Interviewer: The target is a peptidoglycan-binding protein from Streptomyces, with this sequence: MASDVCNFTNQRPRLERGSSGAAVQQAQCYLNSSLTGDGLDVDGEFGPVTEKALRRFQGCADITVDGICGAQTWSHLTLWANGPDFAC

The starting binder is a nanobody, numbered sequentially along its chain: QVQLQESGGGLVQAGGSLRLSCAASGRTDGINLMGWFRQAPGKEREFVAAIQWDDGSTNYADSVKGRFTISRDNAKNTVYLQMNSLKPEDTAVYYCAAVVEVAPNVEEFYWGQGTQVTVSS

Computed backbone of the complex, before any changes:
């Protein structure tokens, strides 16, 4: 079993604008590992900056771009974040 | 718990082809996504390709697009990586990975042991 680069929670609830908590921190951590740039504050608040980063990731991963972290997005975040960074 | 077993690695000349396989065993009924990563000596592990288990949607790293094809056999819980037009830069240990829903809203992440691919010039 490989170590996950992000260790806030293994829970995968649906996240959207306005969500808060450890699962948002997990998604923010995964986004920072998957995207280039300045990165997100891992503050556990799913605000406009987090939504924009999520949409960018969804476009890059060639999945539905809706700014909502559902089951499809979670699986891709988990897989992509545990690889090395690349241009996205 | 899920176990992943890669096979099909080996030595191949540049321009050649190999097909990797990764069989999942154990509690496999929650597989959401399977994919491949690779790691060359002295480099960080990098993403290669992934396939969504339910609808077969795929995505690839730019460095392998047009040369590599990921596919699946749901009945065998097996993912494949067809590698064509191989280059020395593709030399690496290739790791299978899986994301598995183990309970509602709970996912676990698994790696295989890796299989060596060596591309000689």
């Amino acid at each position: 079993m490989a170590s996950d680069v992000c260790n806030f929670t293994n829970q995968r609830p649906r996240l959207e604008r306005g969500s808060s908590g450890a699962a948002v921190q997990q998604a923010q951590c995964y986004l920072n590992s998957s995207l280039t740039g300045d990165g997100l504050d891992v503050d556990g608040e799913f605000g406009p900056v987090t939504e924009k980063a999520l949409r960018r990731f969804q476009g890059c991963a060639d999945i539905t771009v809706d700014g909502i972290c559902g089951a499809q997005t979670w699986s891709h975040l988990t897989l992509w974040a545990n690889g090395p960074d690349f241009a996205c | 718990q899920v176990q992943l077993q890669e096979s099909g690695g080996g030595l191949v000349q540049a321009g050649g082809s190999l097909r990797l396989s990764c069989a999942a065993s154990g509690r496999t009924d929650g597989i959401n996504l399977m994919g491949w990563f690779r790691q060359a000596p002295g480099k960080e592990r990098e993403f290669v390709a992934a396939i969504q288990w339910d609808d077969g949607s795929t995505n690839y790293a730019d460095s392998v697009k047009g040369r590599f094809t990921i596919s699946r056999d749901n009945a065998k819980n097996t993912v494949y990586l067809q590698m064509n037009s191989l280059k020395p830069e593709d030399t690496a240990v290739y790791y299978c990975a899986a994301v598995v829903e183990v309970a509602p809203n709970v996912e676990e992440f698994y790696w295989g042991q890796g299989t060596q691919v060596t591309v000689s010039s």

Designer: Every structure and binding outcome here is computed rather than measured.

Interviewer: Would you expect F109L to help this binder engage the target?

Designer: Yes, it is predicted to help greatly, and it becomes the incumbent. In the binder's CDR3 loop, F109 lies against target A2, T78 and N82. Leucine keeps T78 and N82 and trades A2 for D4. Elsewhere, binder R45 gains a hydrogen bond to the target's N82 backbone, Q52 gains one to target Q72, and N59 meets target W80. The smaller side chain may let the surfaces settle closer.

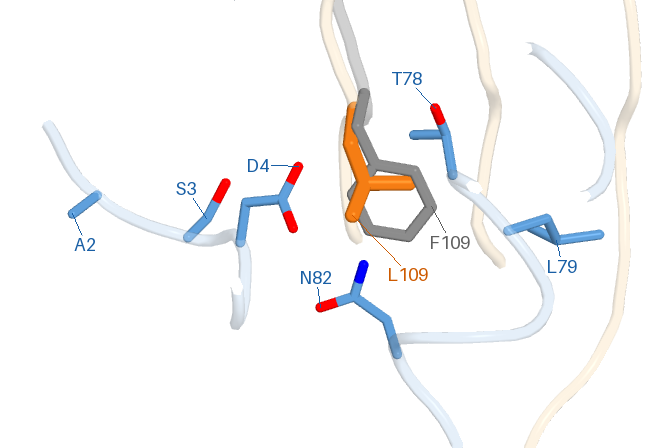
F109L near target D4, T78 and N82, with the old side chain gray, the new one orange and target residues blue. These views use one predicted model apiece and draw its polar contacts as dashes; the text counts only contacts that most of the models share.

Interviewer: Does G35L make the binder bind better?

Designer: No, predicted binding is far worse. G35, in CDR1, has no lasting contact with the target, and with leucine there the complex cannot be placed reliably. Glycine has no side chain, so it may be leaving room that its neighbors need.

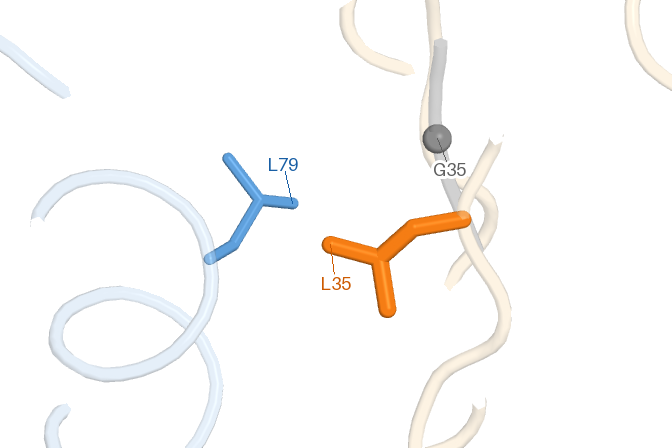
G35L beside target L79.

Interviewer: Does G35M lose or gain affinity relative to the incumbent?

Designer: It loses a great deal of predicted affinity. Methionine is unbranched and more flexible than leucine, yet the binding arrangement is again uncertain. I infer that flexibility cannot make up for added bulk here.

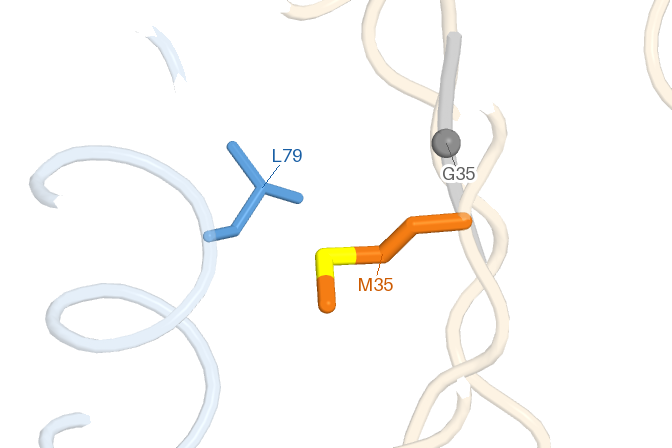
G35M with target L79.

Interviewer: Is the N105T variant a poorer binder than the incumbent?

Designer: Yes, it is predicted to be poorer. N105, in CDR3, forms a backbone-to-backbone hydrogen bond with target R12 and also rests against that residue. Threonine keeps the bond but loses the packing, and binder E107 loses its hydrogen bond to the target's S75 backbone. Asparagine's longer reach may suit this target loop better.

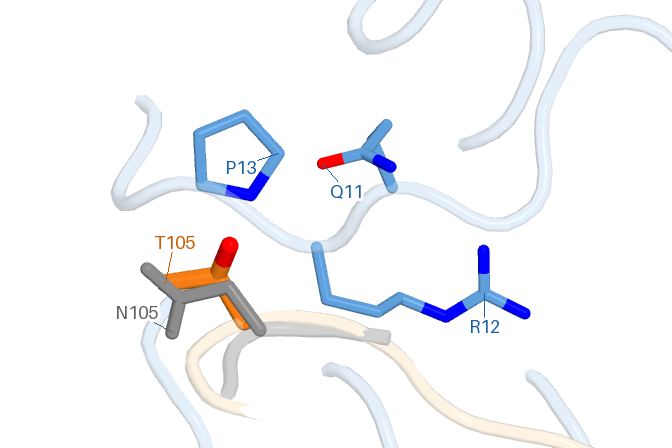
N105T alongside target Q11, R12 and P13.

Interviewer: Does G35I leave affinity intact?

Designer: No, computed affinity drops sharply. As with leucine and methionine, no dependable model of the complex emerges, so there are no new contacts to interpret. The shared result suggests there is no space for a large hydrophobic side chain. Glycine stays.

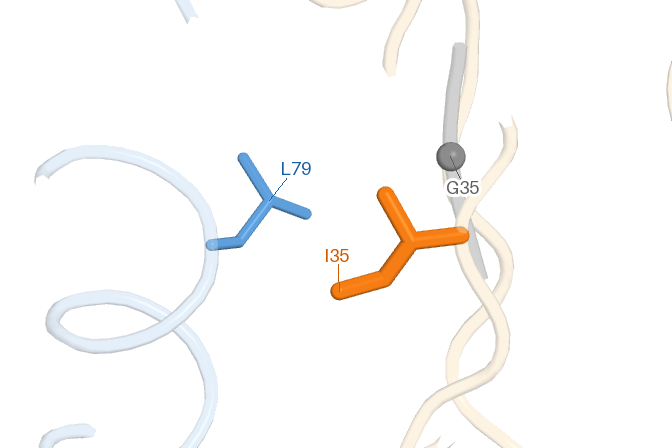
G35I next to target L79.

Interviewer: Tell me what V99I does to affinity for the target.

Designer: It raises predicted affinity, so the incumbent now carries F109L+V99I. V99, in CDR3, touches S75, T78 and L79 on a target helix, and isoleucine keeps S75 and T78. Binder F47 picks up L79, while R45 packs against target N82 and bonds to the S3 backbone. However, binder L33 loses packing with target H76 and L79, and the Q52 bond to target Q72 goes. The extra carbon seems to shift how the binder sits, with a net benefit.

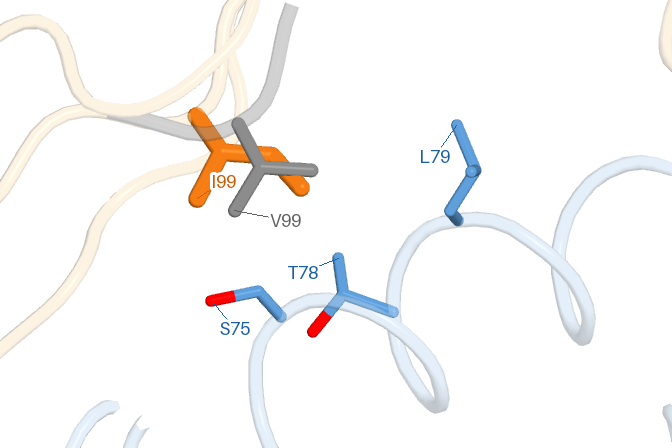
V99I facing target S75, T78 and L79.

Interviewer: Would you expect E108T to help engagement?

Designer: No, it should hinder it. E108, in CDR3, hydrogen-bonds to target N10, whereas threonine only grazes that residue. Binder N105 also stops resting against target R12. Threonine can form hydrogen bonds, but it is probably too short to make this one.

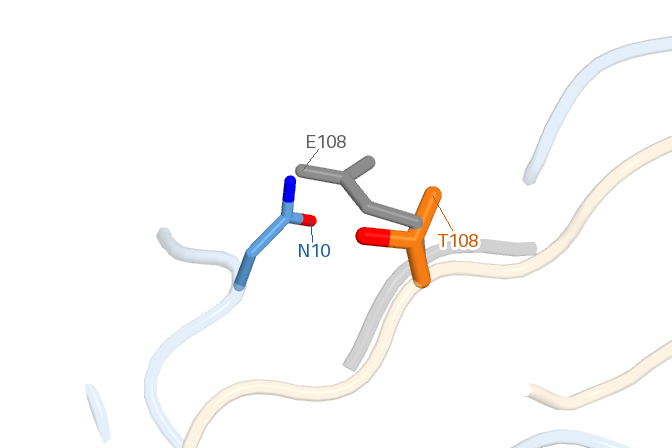
E108T near target N10.

Interviewer: Does binding improve with N59G?

Designer: No, predicted binding is worse. N59, in CDR2, only brushes target H76, and glycine makes no consistent contact. So small a loss hardly explains the result. Glycine might loosen the binder's own backbone.

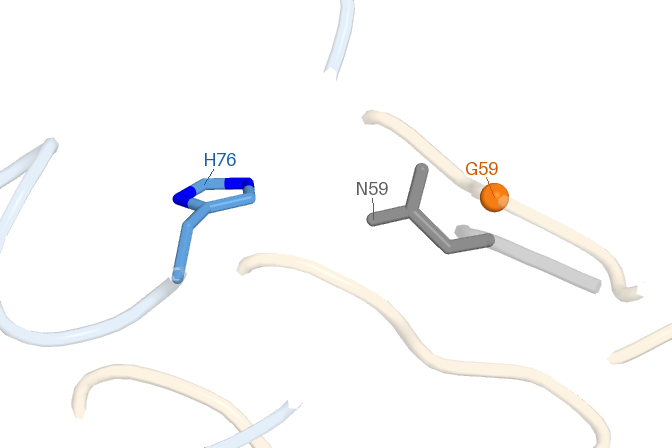
N59G beside target H76.

Interviewer: Is I99Y a gain or a loss in affinity?

Designer: A large predicted loss. Isoleucine touches target S75 and T78, but tyrosine keeps only T78. Binder F47 also moves from target W80 to F86. That suggests the ring is too bulky for this spot and displaces the binder along the helix.

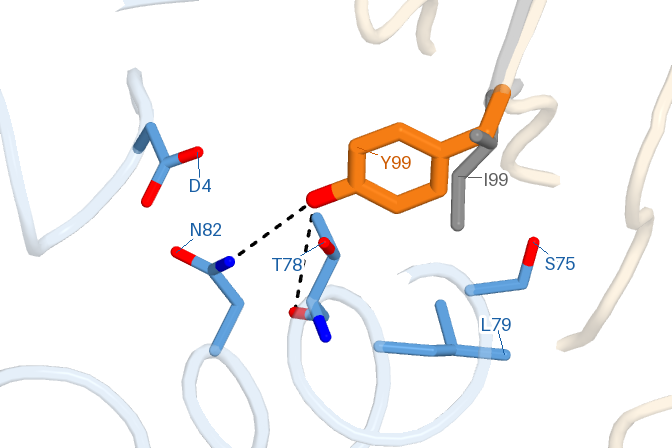
I99Y among target D4, S75, T78, L79 and N82.

Interviewer: Is L109M a poorer binder than the incumbent?

Designer: Yes, far poorer in the predictions. In the incumbent, L109 lies against target D4 and T78, while methionine keeps T78 and swaps D4 for N82. That swap alone hardly accounts for the size of the drop. Since phenylalanine also does worse, leucine's compact, branched shape probably matters more than hydrophobicity alone.

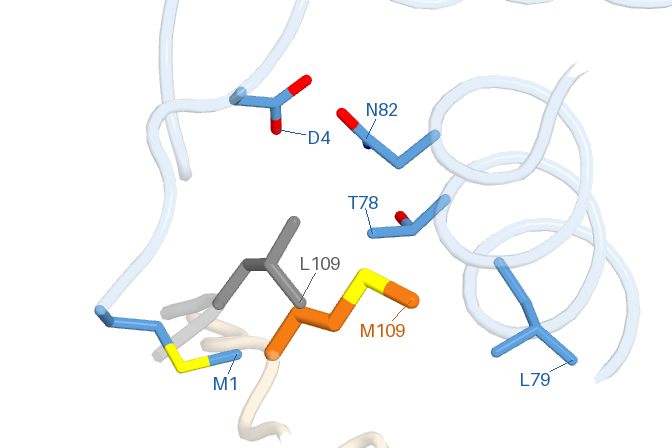
L109M with target D4, T78 and N82.

Interviewer: Does affinity stay intact with A50R?

Designer: No, predicted affinity falls steeply. A50, in CDR2, sits against target L79. Arginine keeps that contact, packs against target H76, and hydrogen-bonds to H76 and the target's A61 backbone. Binder L33 regains target H76 and L79, and Q52 regains Q72. But in the binder's framework, F37 loses target N82, and R45 loses its bonds to N82 and the S3 backbone. The long, charged side chain appears to tip the binder away from those framework contacts.

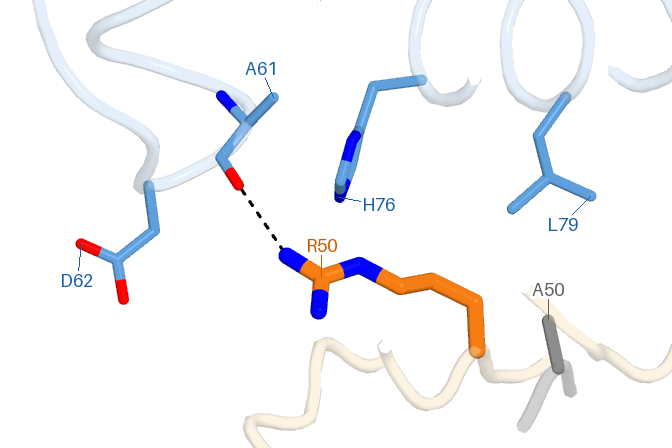
A50R with target A61, D62, H76 and L79.

Interviewer: What does L33Y do to affinity?

Designer: It raises computed affinity, and it joins F109L+V99I in the incumbent. By now L33, in CDR1, makes only glancing contact with target L79. Tyrosine lies against both S75 and L79, although binder F47 gives up L79. A broad ring plausibly covers helix surface that leucine no longer reaches.

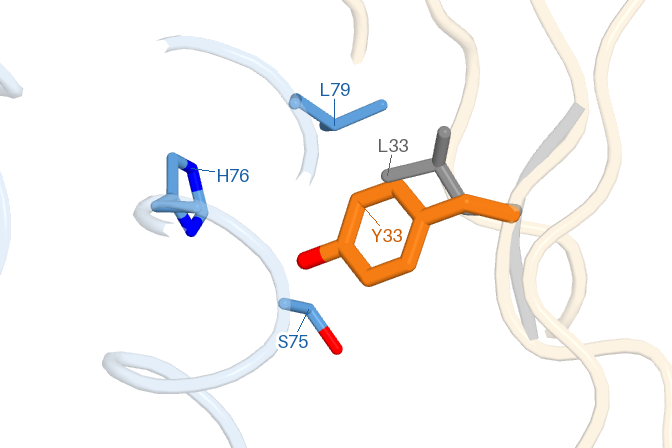
L33Y facing target S75, H76 and L79.

Interviewer: Would you expect N59S to help the binder engage?

Designer: No, predicted engagement is about the same, and the incumbent keeps N59. Serine drops the faint contact with target H76, and binder E107 loses its salt bridge to target R12, with no evident cost. Since glycine does worse, having a side chain here may matter more than touching H76.

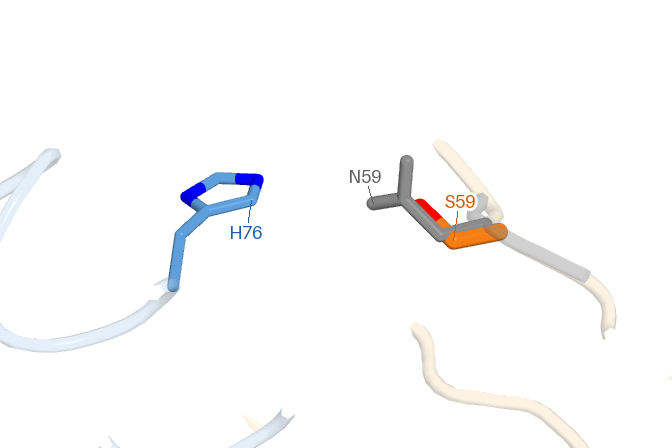
N59S near target H76.

Interviewer: Does Y33F make it bind better?

Designer: Yes, predicted binding goes up, and F33 replaces Y33 in the incumbent. Phenylalanine keeps target S75 and L79 and adds H76, while binder E107 gains a hydrogen bond to target T78. The only chemical difference is tyrosine's hydroxyl, so I infer that the ring sits more snugly without it.

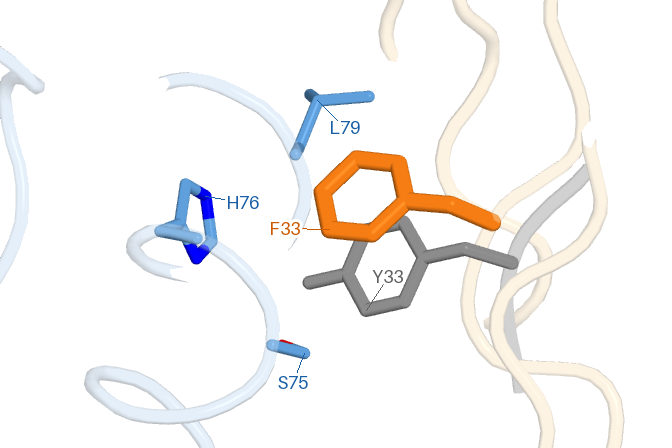
Y33F beside target S75, H76 and L79.

Interviewer: Does F33W lose or gain affinity?

Designer: It loses predicted affinity. Tryptophan still contacts target S75 and L79 and even hydrogen-bonds to S75, but it gives up H76. The bond from binder E107 to target T78 disappears too. The larger ring probably fits less well, and its new hydrogen bond does not compensate.

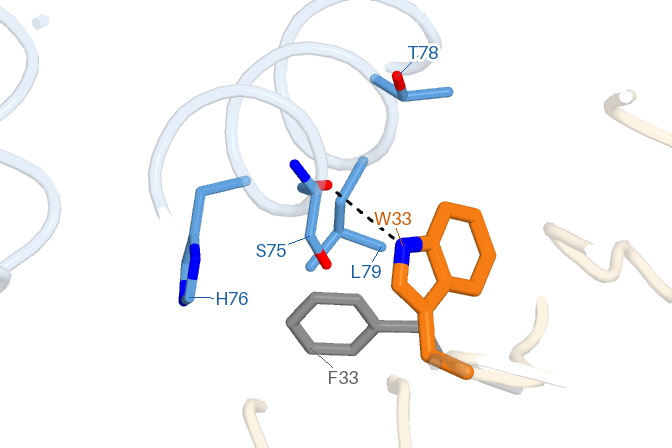
F33W with target S75, H76, T78 and L79.

Interviewer: Is the I99T variant poorer than the incumbent?

Designer: Yes, it is modelled as a poorer binder. In the current complex, I99 touches target T78 and L79, and threonine retains only T78. It is branched like isoleucine but shorter and polar, which likely makes it a poor partner for the hydrophobic L79.

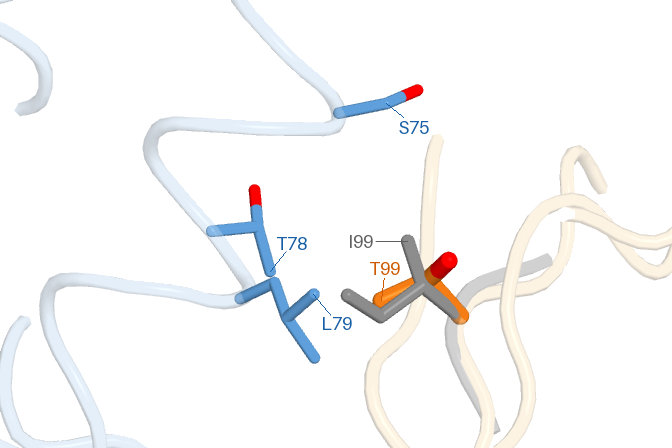
I99T near target S75, T78 and L79.

Interviewer: Does F33V leave affinity intact?

Designer: No, predicted affinity drops. Where phenylalanine spans target S75, H76 and L79, valine reaches only L79. Binder E107 also loses both its salt bridge to target R12 and its hydrogen bond to T78. Valine seems too small to cover this stretch of helix.

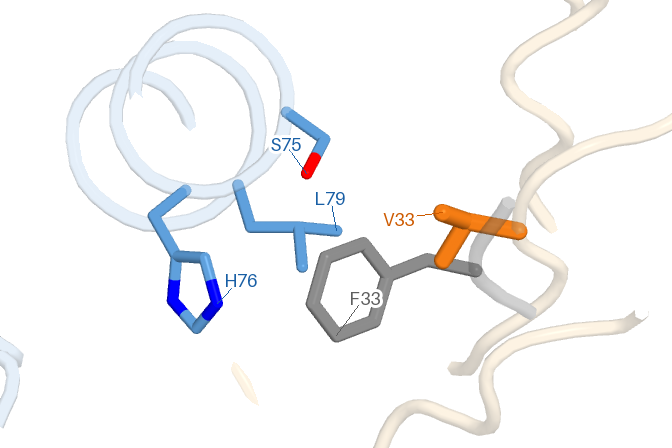
F33V facing target S75, H76 and L79.

Interviewer: Which design comes out best overall?

Designer: The incumbent with L33F+V99I+F109L. It is predicted to bind far better than the starting nanobody, and its interface is modelled with confidence.

Its sequence is: QVQLQESGGGLVQAGGSLRLSCAASGRTDGINFMGWFRQAPGKEREFVAAIQWDDGSTNYADSVKGRFTISRDNAKNTVYLQMNSLKPEDTAVYYCAAIVEVAPNVEELYWGQGTQVTVSS

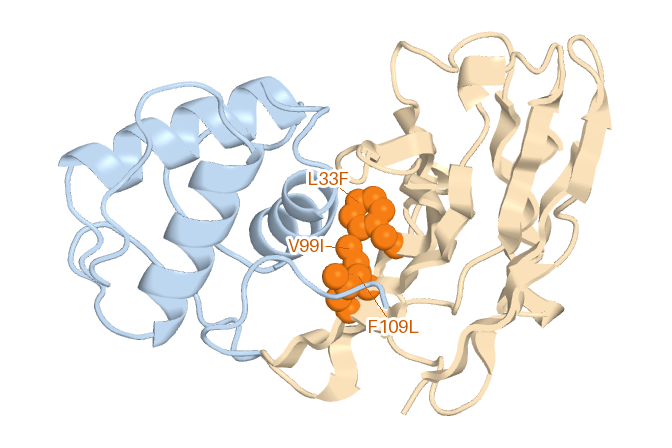
The whole final complex, with the target pale blue, the binder pale orange and the side chains that differ from the start as orange spheres.

Interviewer: What does this target want from a binder?

Designer: The predictions favor closely fitted hydrophobic side chains along the target helix bearing S75, H76, T78 and L79. On the binder, that means phenylalanine at 33, isoleucine at 99 and leucine at 109, with F37, F47 and A50 also surrounding target L79.

Around that patch, they favor keeping the polar contacts. Binder N105 and E107 make backbone hydrogen bonds with target R12 and N10 respectively. E107 also pairs with R12's charge and bonds to target T78, and E108 reaches N10. In the framework, R45 bonds to target S3 and N82, and W111 rests against the same region.

They disfavor bulk at binder position 35, arginine at 50, glycine at 59, threonine at 99, 105 or 108, tyrosine at 99 and methionine at 109. At 33, valine appears too small and tryptophan too large. Throughout, the predictions favor a side chain that fits its spot while preserving the rest of the interface, and a new hydrogen bond is no guarantee of that.